User: The target is the glycine cleavage system H protein from Phenylobacterium zucineum.

Target sequence: MRFTKDHEWVALDGDVATIGITAHAAEQLGDVVFVEVPEVGRQVKAGDAFAVVESVKAASDVYAPVTGEVVEANEALSGAPETVNAEPEAGGWFAKVRVADPAELDGLMDKAAYDAFVANS

Starting nanobody, numbered sequentially: QVQLQESGGGLVQAGGSLRLSCAGSGRDSIFLIMAWFRQAPGKEREFVSSIQMDSGRTVYRDSVKGRFTIARDNAANAVYLQMNSLKPEDTAVYYCAAQVEGRSLAYWGQGTQVTVSS

Here is the predicted structure of the unmutated complex.
Amino acid sequence: MRFTKDHEWVALDGDVATIGITAHAAEQLGDVVFVEVPEVGRQVKAGDAFAVVESVKAASDVYAPVTGEVVEANEALSGAPETVNAEPEAGGWFAKVRVADPAELDGLMDKAAYDAFVANS
Amino acid sequence: QVQLQESGGGLVQAGGSLRLSCAGSGRDSIFLIMAWFRQAPGKEREFVSSIQMDSGRTVYRDSVKGRFTIARDNAANAVYLQMNSLKPEDTAVYYCAAQVEGRSLAYWGQGTQVTVSS
């Protein structure tokens, strides 16, 4: 699992990356009330805002950590946005992207680097 | 195509009341969650209240609890926001939003202005 400075996680299986927000991000947001996931078929570039999380405290953009095509989106979050709080790094995933350039993952943090990043923030 | 239409905004003195309405259109659409957000000039949009259309479960921003009440009308695909004890800091454009079954993006209305004068 890889991590961004914007608190996204990425889990790669073959050429398909599953993407969500970290447990740290979900805790900082508070109760999630809306989630907008990207549409299947959308082309995204690393750094694009491609999902939105609305909480009782704030709205937060979710940025694509990789470049590619959205091949699956977690539409269950539309009716059960609290899943993001309950299972942020499991059932609370947002989208799956078929990765165009696997070299982009080399720039992402591993777990130890992410934990250090969060501790020093 | 789903559309949301807000109404009921206006000018009111502090301590007064307003009732906002939002009607959702869209034959055969199943509305899952309907909500109110607001945006004051120079500020980011913020959550006000939501209601699950099936269960009736409500959520409120802390600063409006006890003053605002969200209610639903499933037959009309509509929600209402009763705003009591209004304060100048409640001044904003109020947006209706909805999550619809089978759709990735939320739908947003055009907004209705609420102005609370002191």
């Amino acid at each position: 699992m890889r991590f961004t400075k914007d608190h996204e996680w990425v889990a790669l299986d073959g050429d398909v990356a599953t993407i969500g927000i970290t447990a740290h991000a979900a805790e900082q947001l508070g109760d999630v009330v809306f989630v907008e996931v990207p549409e299947v078929g959308r082309q995204v570039k690393a750094g694009d805002a491609f999902a939105v999380v609305e909480s009782v405290k704030a709205a937060s953009d979710v940025y694509a950590p990789v470049t590619g095509e959205v091949v699956e989106a977690n539409e269950a979050l539309s009716g059960a946005p609290e899943t993001v709080n309950a299972e942020p790094e499991a059932g609370g995933w947002f989208a799956k992207v078929r990765v165009a350039d696997p070299a982009e993952l080399d720039g992402l943090m591993d777990k130890a680097a992410y934990d250090a990043f969060v501790a020093n923030s | 195509q789903v559309q949301l239409q807000e109404s009921g905004g206006g000018l009111v003195q502090a301590g007064g009341s307003l009732r906002l309405s939002c009607a959702g259109s869209g034959r055969d659409s199943i509305f899952l969650i309907m909500a109110w957000f607001r945006q004051a000039p120079g500020k980011e949009r913020e959550f006000v209240s939501s209601i699950q259309m099936d269960s009736g479960r409500t959520v409120y921003r802390d600063s409006v609890k006890g003053r605002f009440t969200i209610a639903r009308d499933n037959a009309a695909n509509a929600v209402y926001l009763q705003m009591n004890s209004l304060k100048p800091e409640d001044t904003a454009v109020y947006y209706c939003a909805a999550q619809v079954e089978g759709r990735s993006l939320a739908y947003w209305g055009q907004g209705t202005q609420v102005t609370v004068s002191s």

Every structure and change in binding discussed here comes from computation, not measurement.

Could replacing the nanobody's I with Y at position 33 and A with R at position 106 weaken the interaction with the target?

Reply: Yes, it likely weakens it greatly. In the starting design, our reference, I33 in CDR1 rests against the target's F34 and P81, while A106 in CDR3 touches the target's E36 and hydrogen-bonds to it through its backbone. The larger side chains may crowd these sites, but the variant has no reliable pose to show which matters.

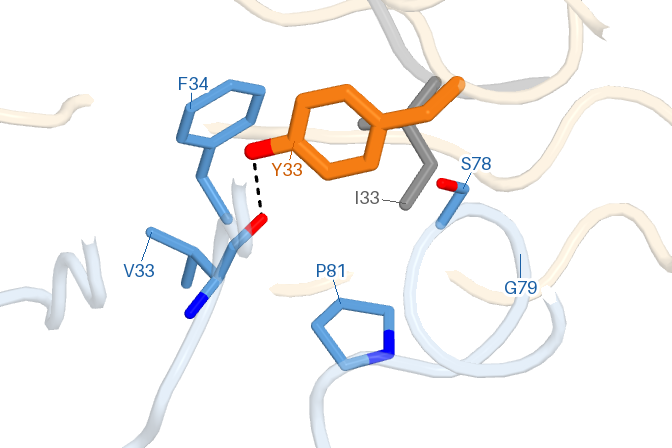
The I to Y replacement at position 33 near target F34 and P81, with the old side chain gray, the new one orange and target residues blue. Only one of the repeated predictions is pictured each time, with dashes for its possible hydrogen bonds; the description keeps to bonds found in a majority of the models.

User: Does the design with L to I at position 32 gain or lose affinity compared with the reference?

Reply: It is predicted to lose a great deal. L32 in CDR1 lies against the target's S78 and G79, and with isoleucine no dependable complex emerges. The two residues are the same size, so branching next to the backbone may be the problem.

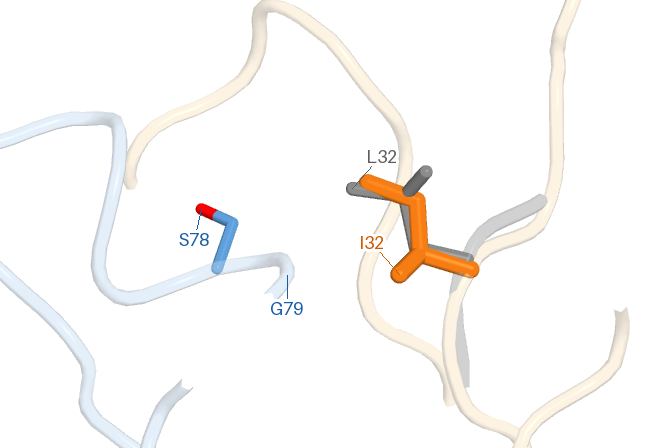
Position 32, L to I, beside target S78 and G79.

User: Does I to W at position 33, with L to H at position 105, enhance affinity?

Reply: No, predicted affinity is sharply diminished. I33 contacts the target's F34 and P81, and L105 in CDR3 leans on the target's E36. Tryptophan adds bulk and histidine adds polarity, but with the pose uncertain, neither can be singled out.

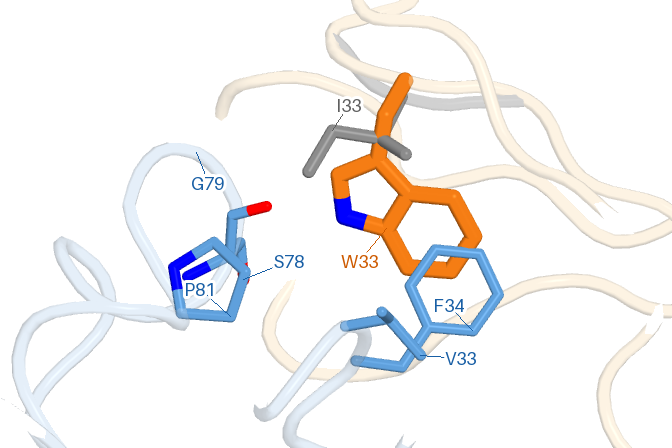
Position 33, I to W, near target F34 and P81.

User: How do L to Q at position 32 and S to T at position 104 change binding?

Reply: They boost predicted binding, and this design becomes the reference. Q32 still touches the target's G79 but no longer S78. In CDR3, T104 keeps serine's packing and backbone-to-backbone hydrogen bond with the target's V37, adds another hydrogen bond to that backbone, and reaches the target's E75. The nanobody's V59 and A106 also settle against target V33 and F34, respectively. Threonine's hydroxyl and methyl may suit this site, though the two replacements share the credit.

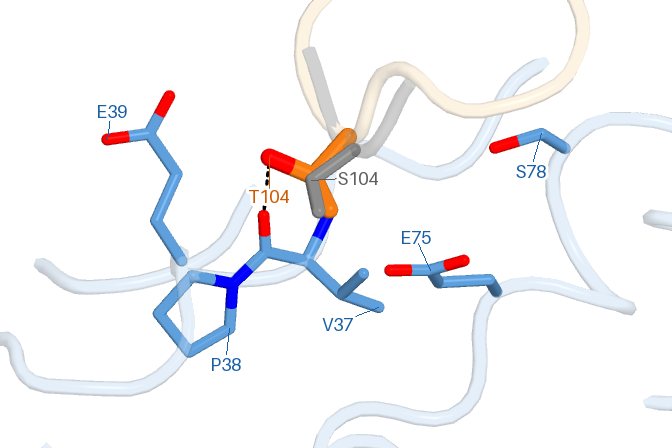
Position 104, S to T, with target V37 and E75.

User: Does a design with T to P at position 104 and A to Y at position 106 retain, exceed or fall short of the reference's binding?

Reply: It falls far short in the prediction, with no settled pose. Proline lacks both the hydroxyl and the backbone NH that threonine can offer the target's V37. Tyrosine puts a large ring where A106 meets target F34 and E36. Either could be responsible.

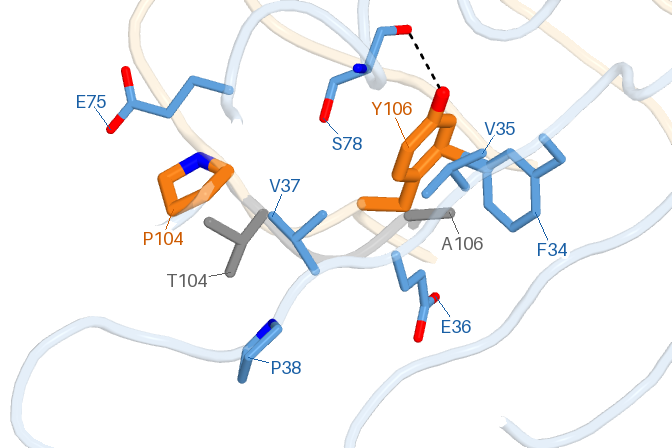
T to P at position 104 and A to Y at position 106, near target F34, E36 and V37.

User: Could S to P at position 50, with A to G at position 106, weaken the interaction?

Reply: Yes, a large loss is expected, and the nanobody cannot be placed reliably. S50 in CDR2 only grazes the target's V33, so proline might act by distorting the nanobody's own strand. Glycine removes the methyl group lying near target F34 and E36. Their effects cannot be separated.

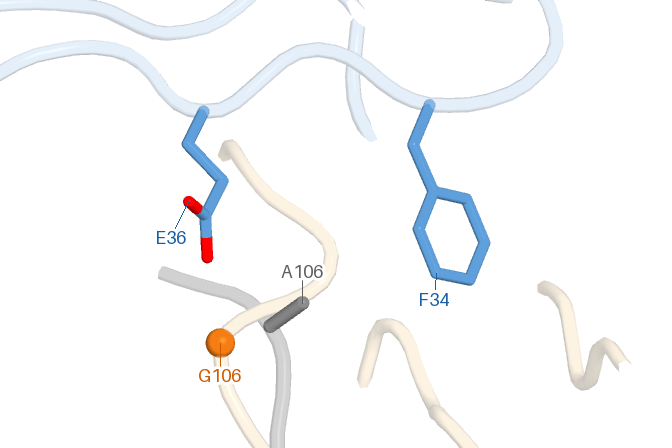
Position 106, A to G, beside target F34 and E36.

User: Does A to K at position 106 alone gain or lose affinity?

Reply: It loses heavily in the model. A106 fits against the target's F34 and E36, with a backbone hydrogen bond to the latter. Lysine might seem suited to a nearby glutamate, but no credible pose results in this background, and the contacts do not explain why.

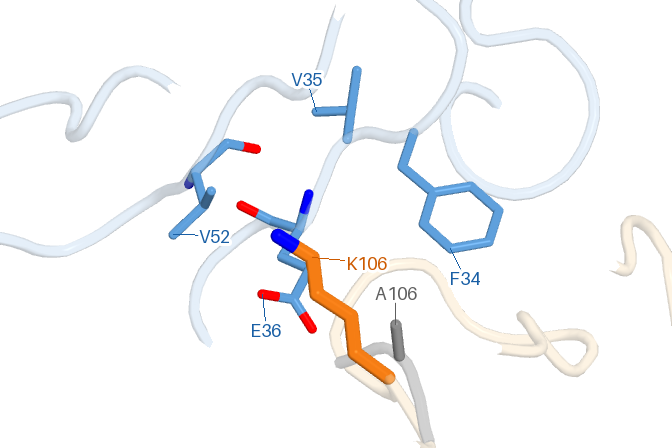
Position 106, A to K, near target F34 and E36.

User: Do Q to D at position 32 and A to V at position 97 enhance affinity over the reference?

Reply: No, computed affinity is much diminished. Q32 touches the target's G79, and A97 in CDR3 sits against the target's F34. Aspartate brings negative charge toward an acidic surface, and valine may crowd the ring. Both are guesses, since the new pose is unresolved.

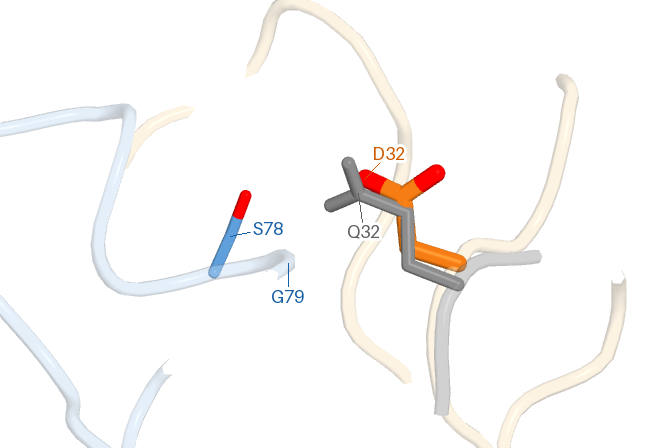
Position 32, Q to D, beside target S78 and G79.

User: Briefly, how do I to L at position 33 and Q to A at position 99 change binding?

Reply: They severely erode predicted binding, leaving no trustworthy pose. In the reference, I33 contacts target F34, G79 and P81. Q99 in CDR3 lies against target F34 and S78 and hydrogen-bonds to the backbone of target V35. Alanine's side chain cannot make that bond, though leucine's different shape may also contribute.

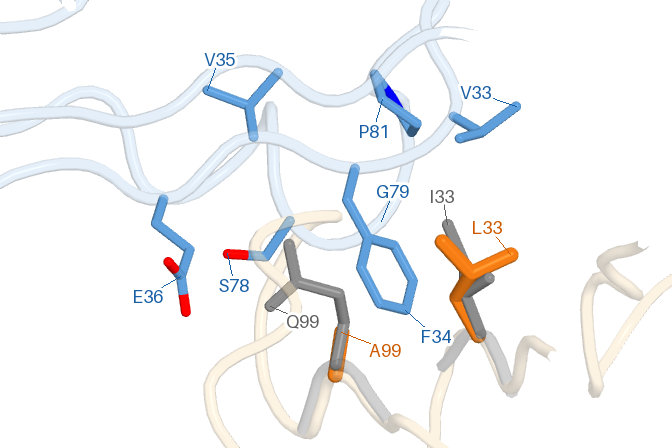
I to L at position 33 and Q to A at position 99, near target F34, V35, S78 and P81.

User: With T to V at position 104, is the reference's binding retained, exceeded or not reached?

Reply: The design is predicted to fall well short, without a clear binding mode. Valine has nearly threonine's shape, but no hydroxyl for hydrogen bonding beside the target's V37 and E75. This suggests that the position needs a polar group more than extra hydrophobic surface.

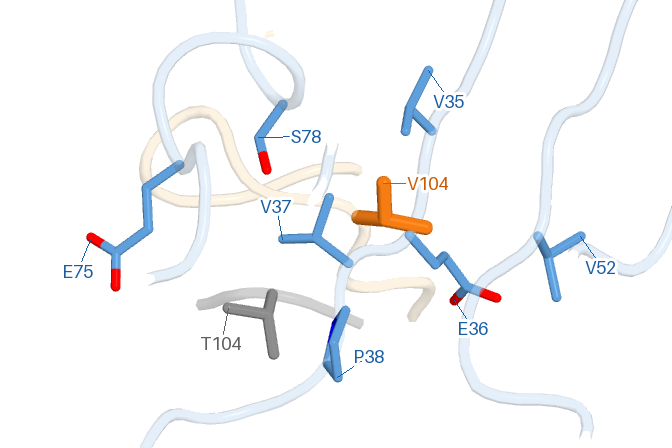
Position 104, T to V, near target V37 and E75.

User: Could I to F at position 33 and L to V at position 105 weaken the interaction?

Reply: Yes, they likely weaken it substantially, and no firm pose is found. Phenylalanine may be too large for the spot I33 fills by target F34, G79 and P81, while valine may be too short to match L105's contact with target E36. The cause stays ambiguous.

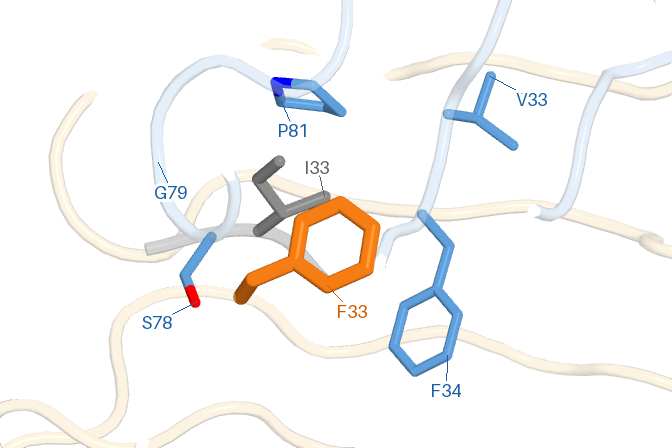
Position 33, I to F, among target F34, G79 and P81.

User: Does the design with A to K at position 98 gain or lose affinity?

Reply: It loses much of its predicted affinity, and its placement is uncertain. A98 in CDR3 merely brushes the target's F34, so lost contact explains little. A long, charged side chain may instead disturb the base of the loop.

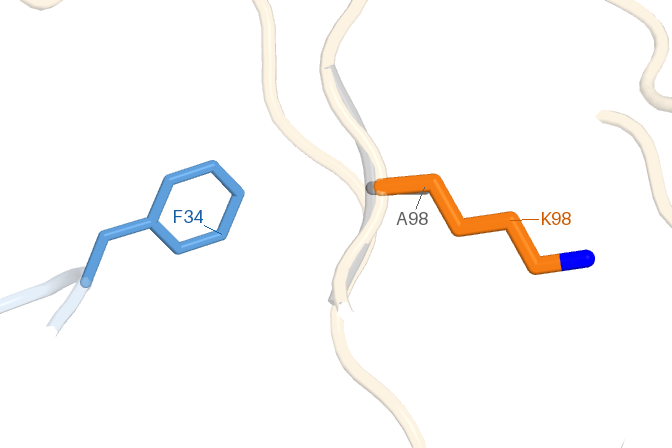
Position 98, A to K, near target F34.

User: Does Q to R at position 99 enhance affinity over the reference?

Reply: Yes, predicted affinity is greatly enhanced, making this design the reference. R99 preserves glutamine's packing against target F34 and S78 and its hydrogen bond to the backbone of target V35, then adds a hydrogen bond to S78. Arginine's reach and additional donors probably let it link both sites. Its charge may also suit the acidic surroundings, although no salt bridge appears.

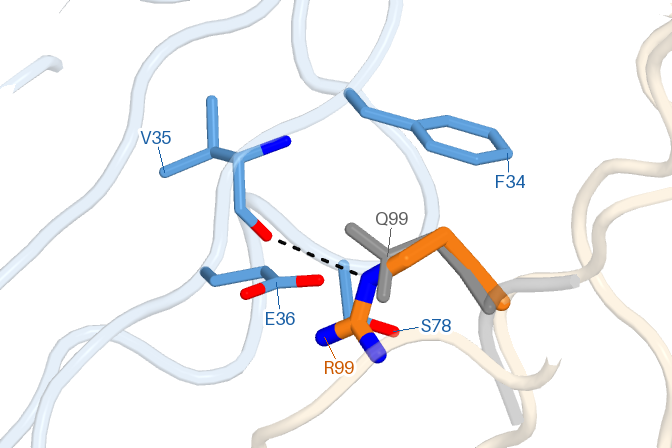
Position 99, Q to R, with target F34, V35 and S78.

User: In short, what do V to Y at position 59 and L to F at position 105 do to binding?

Reply: They erode it markedly in the model. V59 in CDR2 meets the target's V33, and L105 meets the target's E36. Aromatic rings may overfill these aliphatic contacts, but without a convincing pose, neither replacement can be blamed alone.

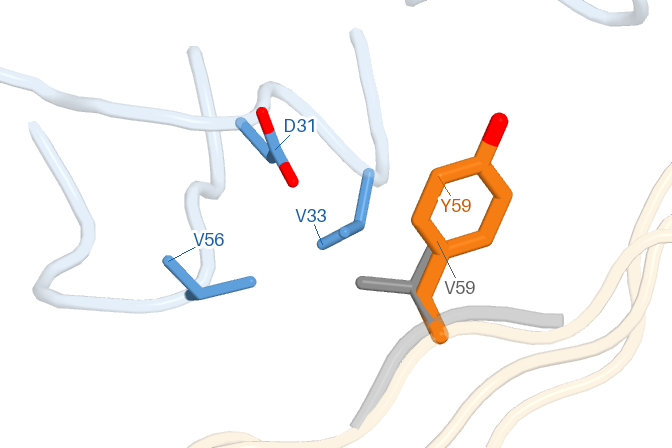
Position 59, V to Y, near target D31, V33 and V56.

User: Does a design with T to R at position 104 and A to K at position 106 retain, exceed or fall short of the reference's binding?

Reply: It exceeds it in the prediction and becomes the reference. T104, by now resting on target V37 and E39, gives way to an arginine that forms a salt bridge with target E36. K106 keeps alanine's contact with target F34, gives up the backbone hydrogen bond to E36, and forms a salt bridge with target E54.

Elsewhere, the nanobody's R57 gains contact with target E82. Three interactions disappear: the framework R45 salt bridge to target E54, a hydrogen bond from Q32 to target S78, and A97's contact with target F34. Charge pairing plausibly outweighs these losses. Since K106 fares poorly in the earlier background, its value may depend on R99, R104 or both.

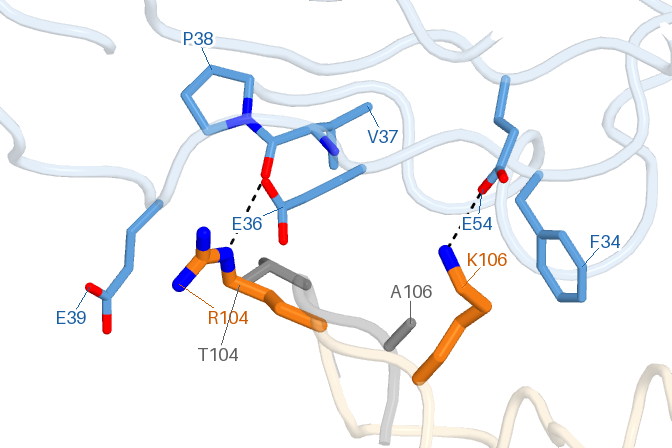
T to R at position 104 and A to K at position 106, with target F34, E36 and E54.

User: Could R to Y at position 104 and L to I at position 105 weaken the interaction?

Reply: Yes, they are expected to weaken it considerably, with no assured pose. Both original residues engage the target's E36, R104 by a salt bridge and L105 by packing. Tyrosine removes the charge and isoleucine reshapes the contact, so both may play a part.

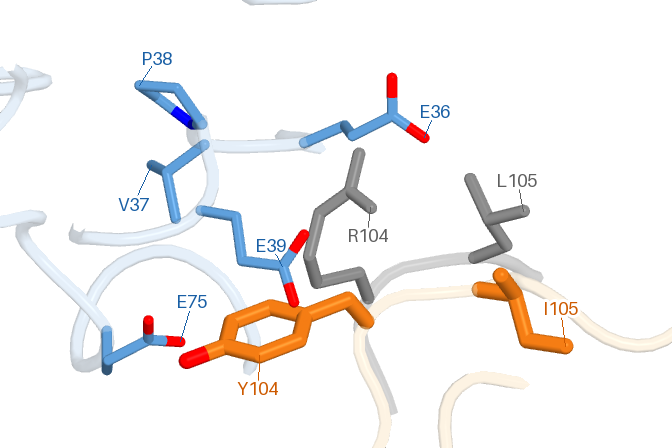
R to Y at position 104 and L to I at position 105, near target E36 and V37.

User: Does K to Y at position 106 gain or lose affinity against the reference?

Reply: It suffers a large predicted loss, and the complex is poorly defined. K106 lies along the target's F34 and pairs with the target's E54. Tyrosine cannot form that salt bridge, and its rigid ring may fit less well than lysine's flexible chain.

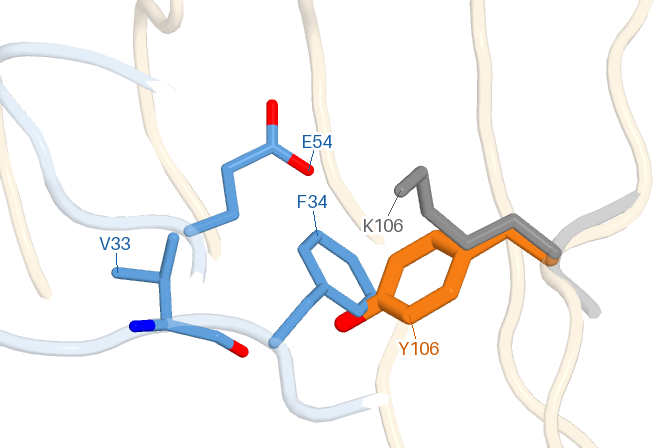
Position 106, K to Y, near target F34 and E54.

User: Does R to S at position 57 enhance affinity?

Reply: No, modelled affinity is strongly diminished, and no reliable pose remains. R57 in CDR2 both rests against the target's E82 and forms a salt bridge with it. Serine is short and neutral, which suggests that this pairing helps anchor the nanobody.

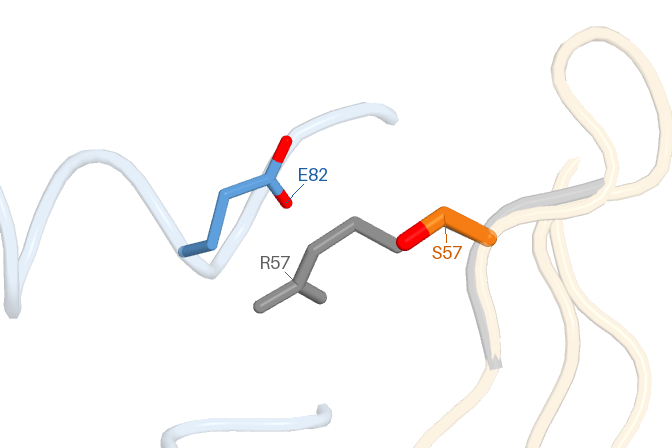
Position 57, R to S, near target E82.

User: Which design is best overall, and what does this target want from a binder?

Reply: The best carries L to Q at position 32, Q to R at position 99, S to R at position 104 by way of T, and A to K at position 106. It is predicted to bind far better than the start, with a confidently modelled interface.

Its sequence: QVQLQESGGGLVQAGGSLRLSCAGSGRDSIFQIMAWFRQAPGKEREFVSSIQMDSGRTVYRDSVKGRFTIARDNAANAVYLQMNSLKPEDTAVYYCAARVEGRRLKYWGQGTQVTVSS

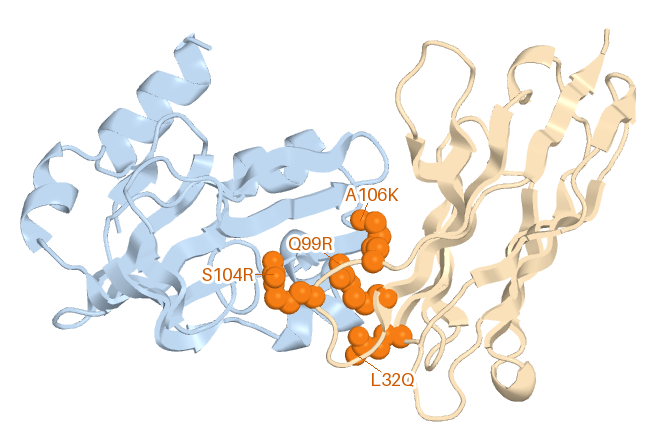
The whole final complex, with the target pale blue, the nanobody pale orange and side chains that differ from the start as orange spheres.

The predictions favor a hydrophobic center ringed by positive charge. The nanobody's I33, A35, F37, R99 and K106 surround the target's F34, while its F47 and V59 cover the target's V33. Around them, long basic side chains meet target glutamates: R57 with E82, R104 with E36, and K106 with E54. The nanobody's Q52 also hydrogen-bonds to target E82. The clearest single gain is arginine at position 99, which reaches the target's V35 backbone and S78, while lysine at 106 is favored only alongside R99 and R104.

The predictions also favor keeping Q32, I33 and L105, though replacements at 33 and 105 appear only in pairs. They argue against isoleucine at 32, serine at 57, lysine at 98, valine at 104 and tyrosine at 106. Every design that introduces an aromatic residue or proline also fares poorly, so the modelled preference is for compact packing and flexible side chains that reach specific polar partners.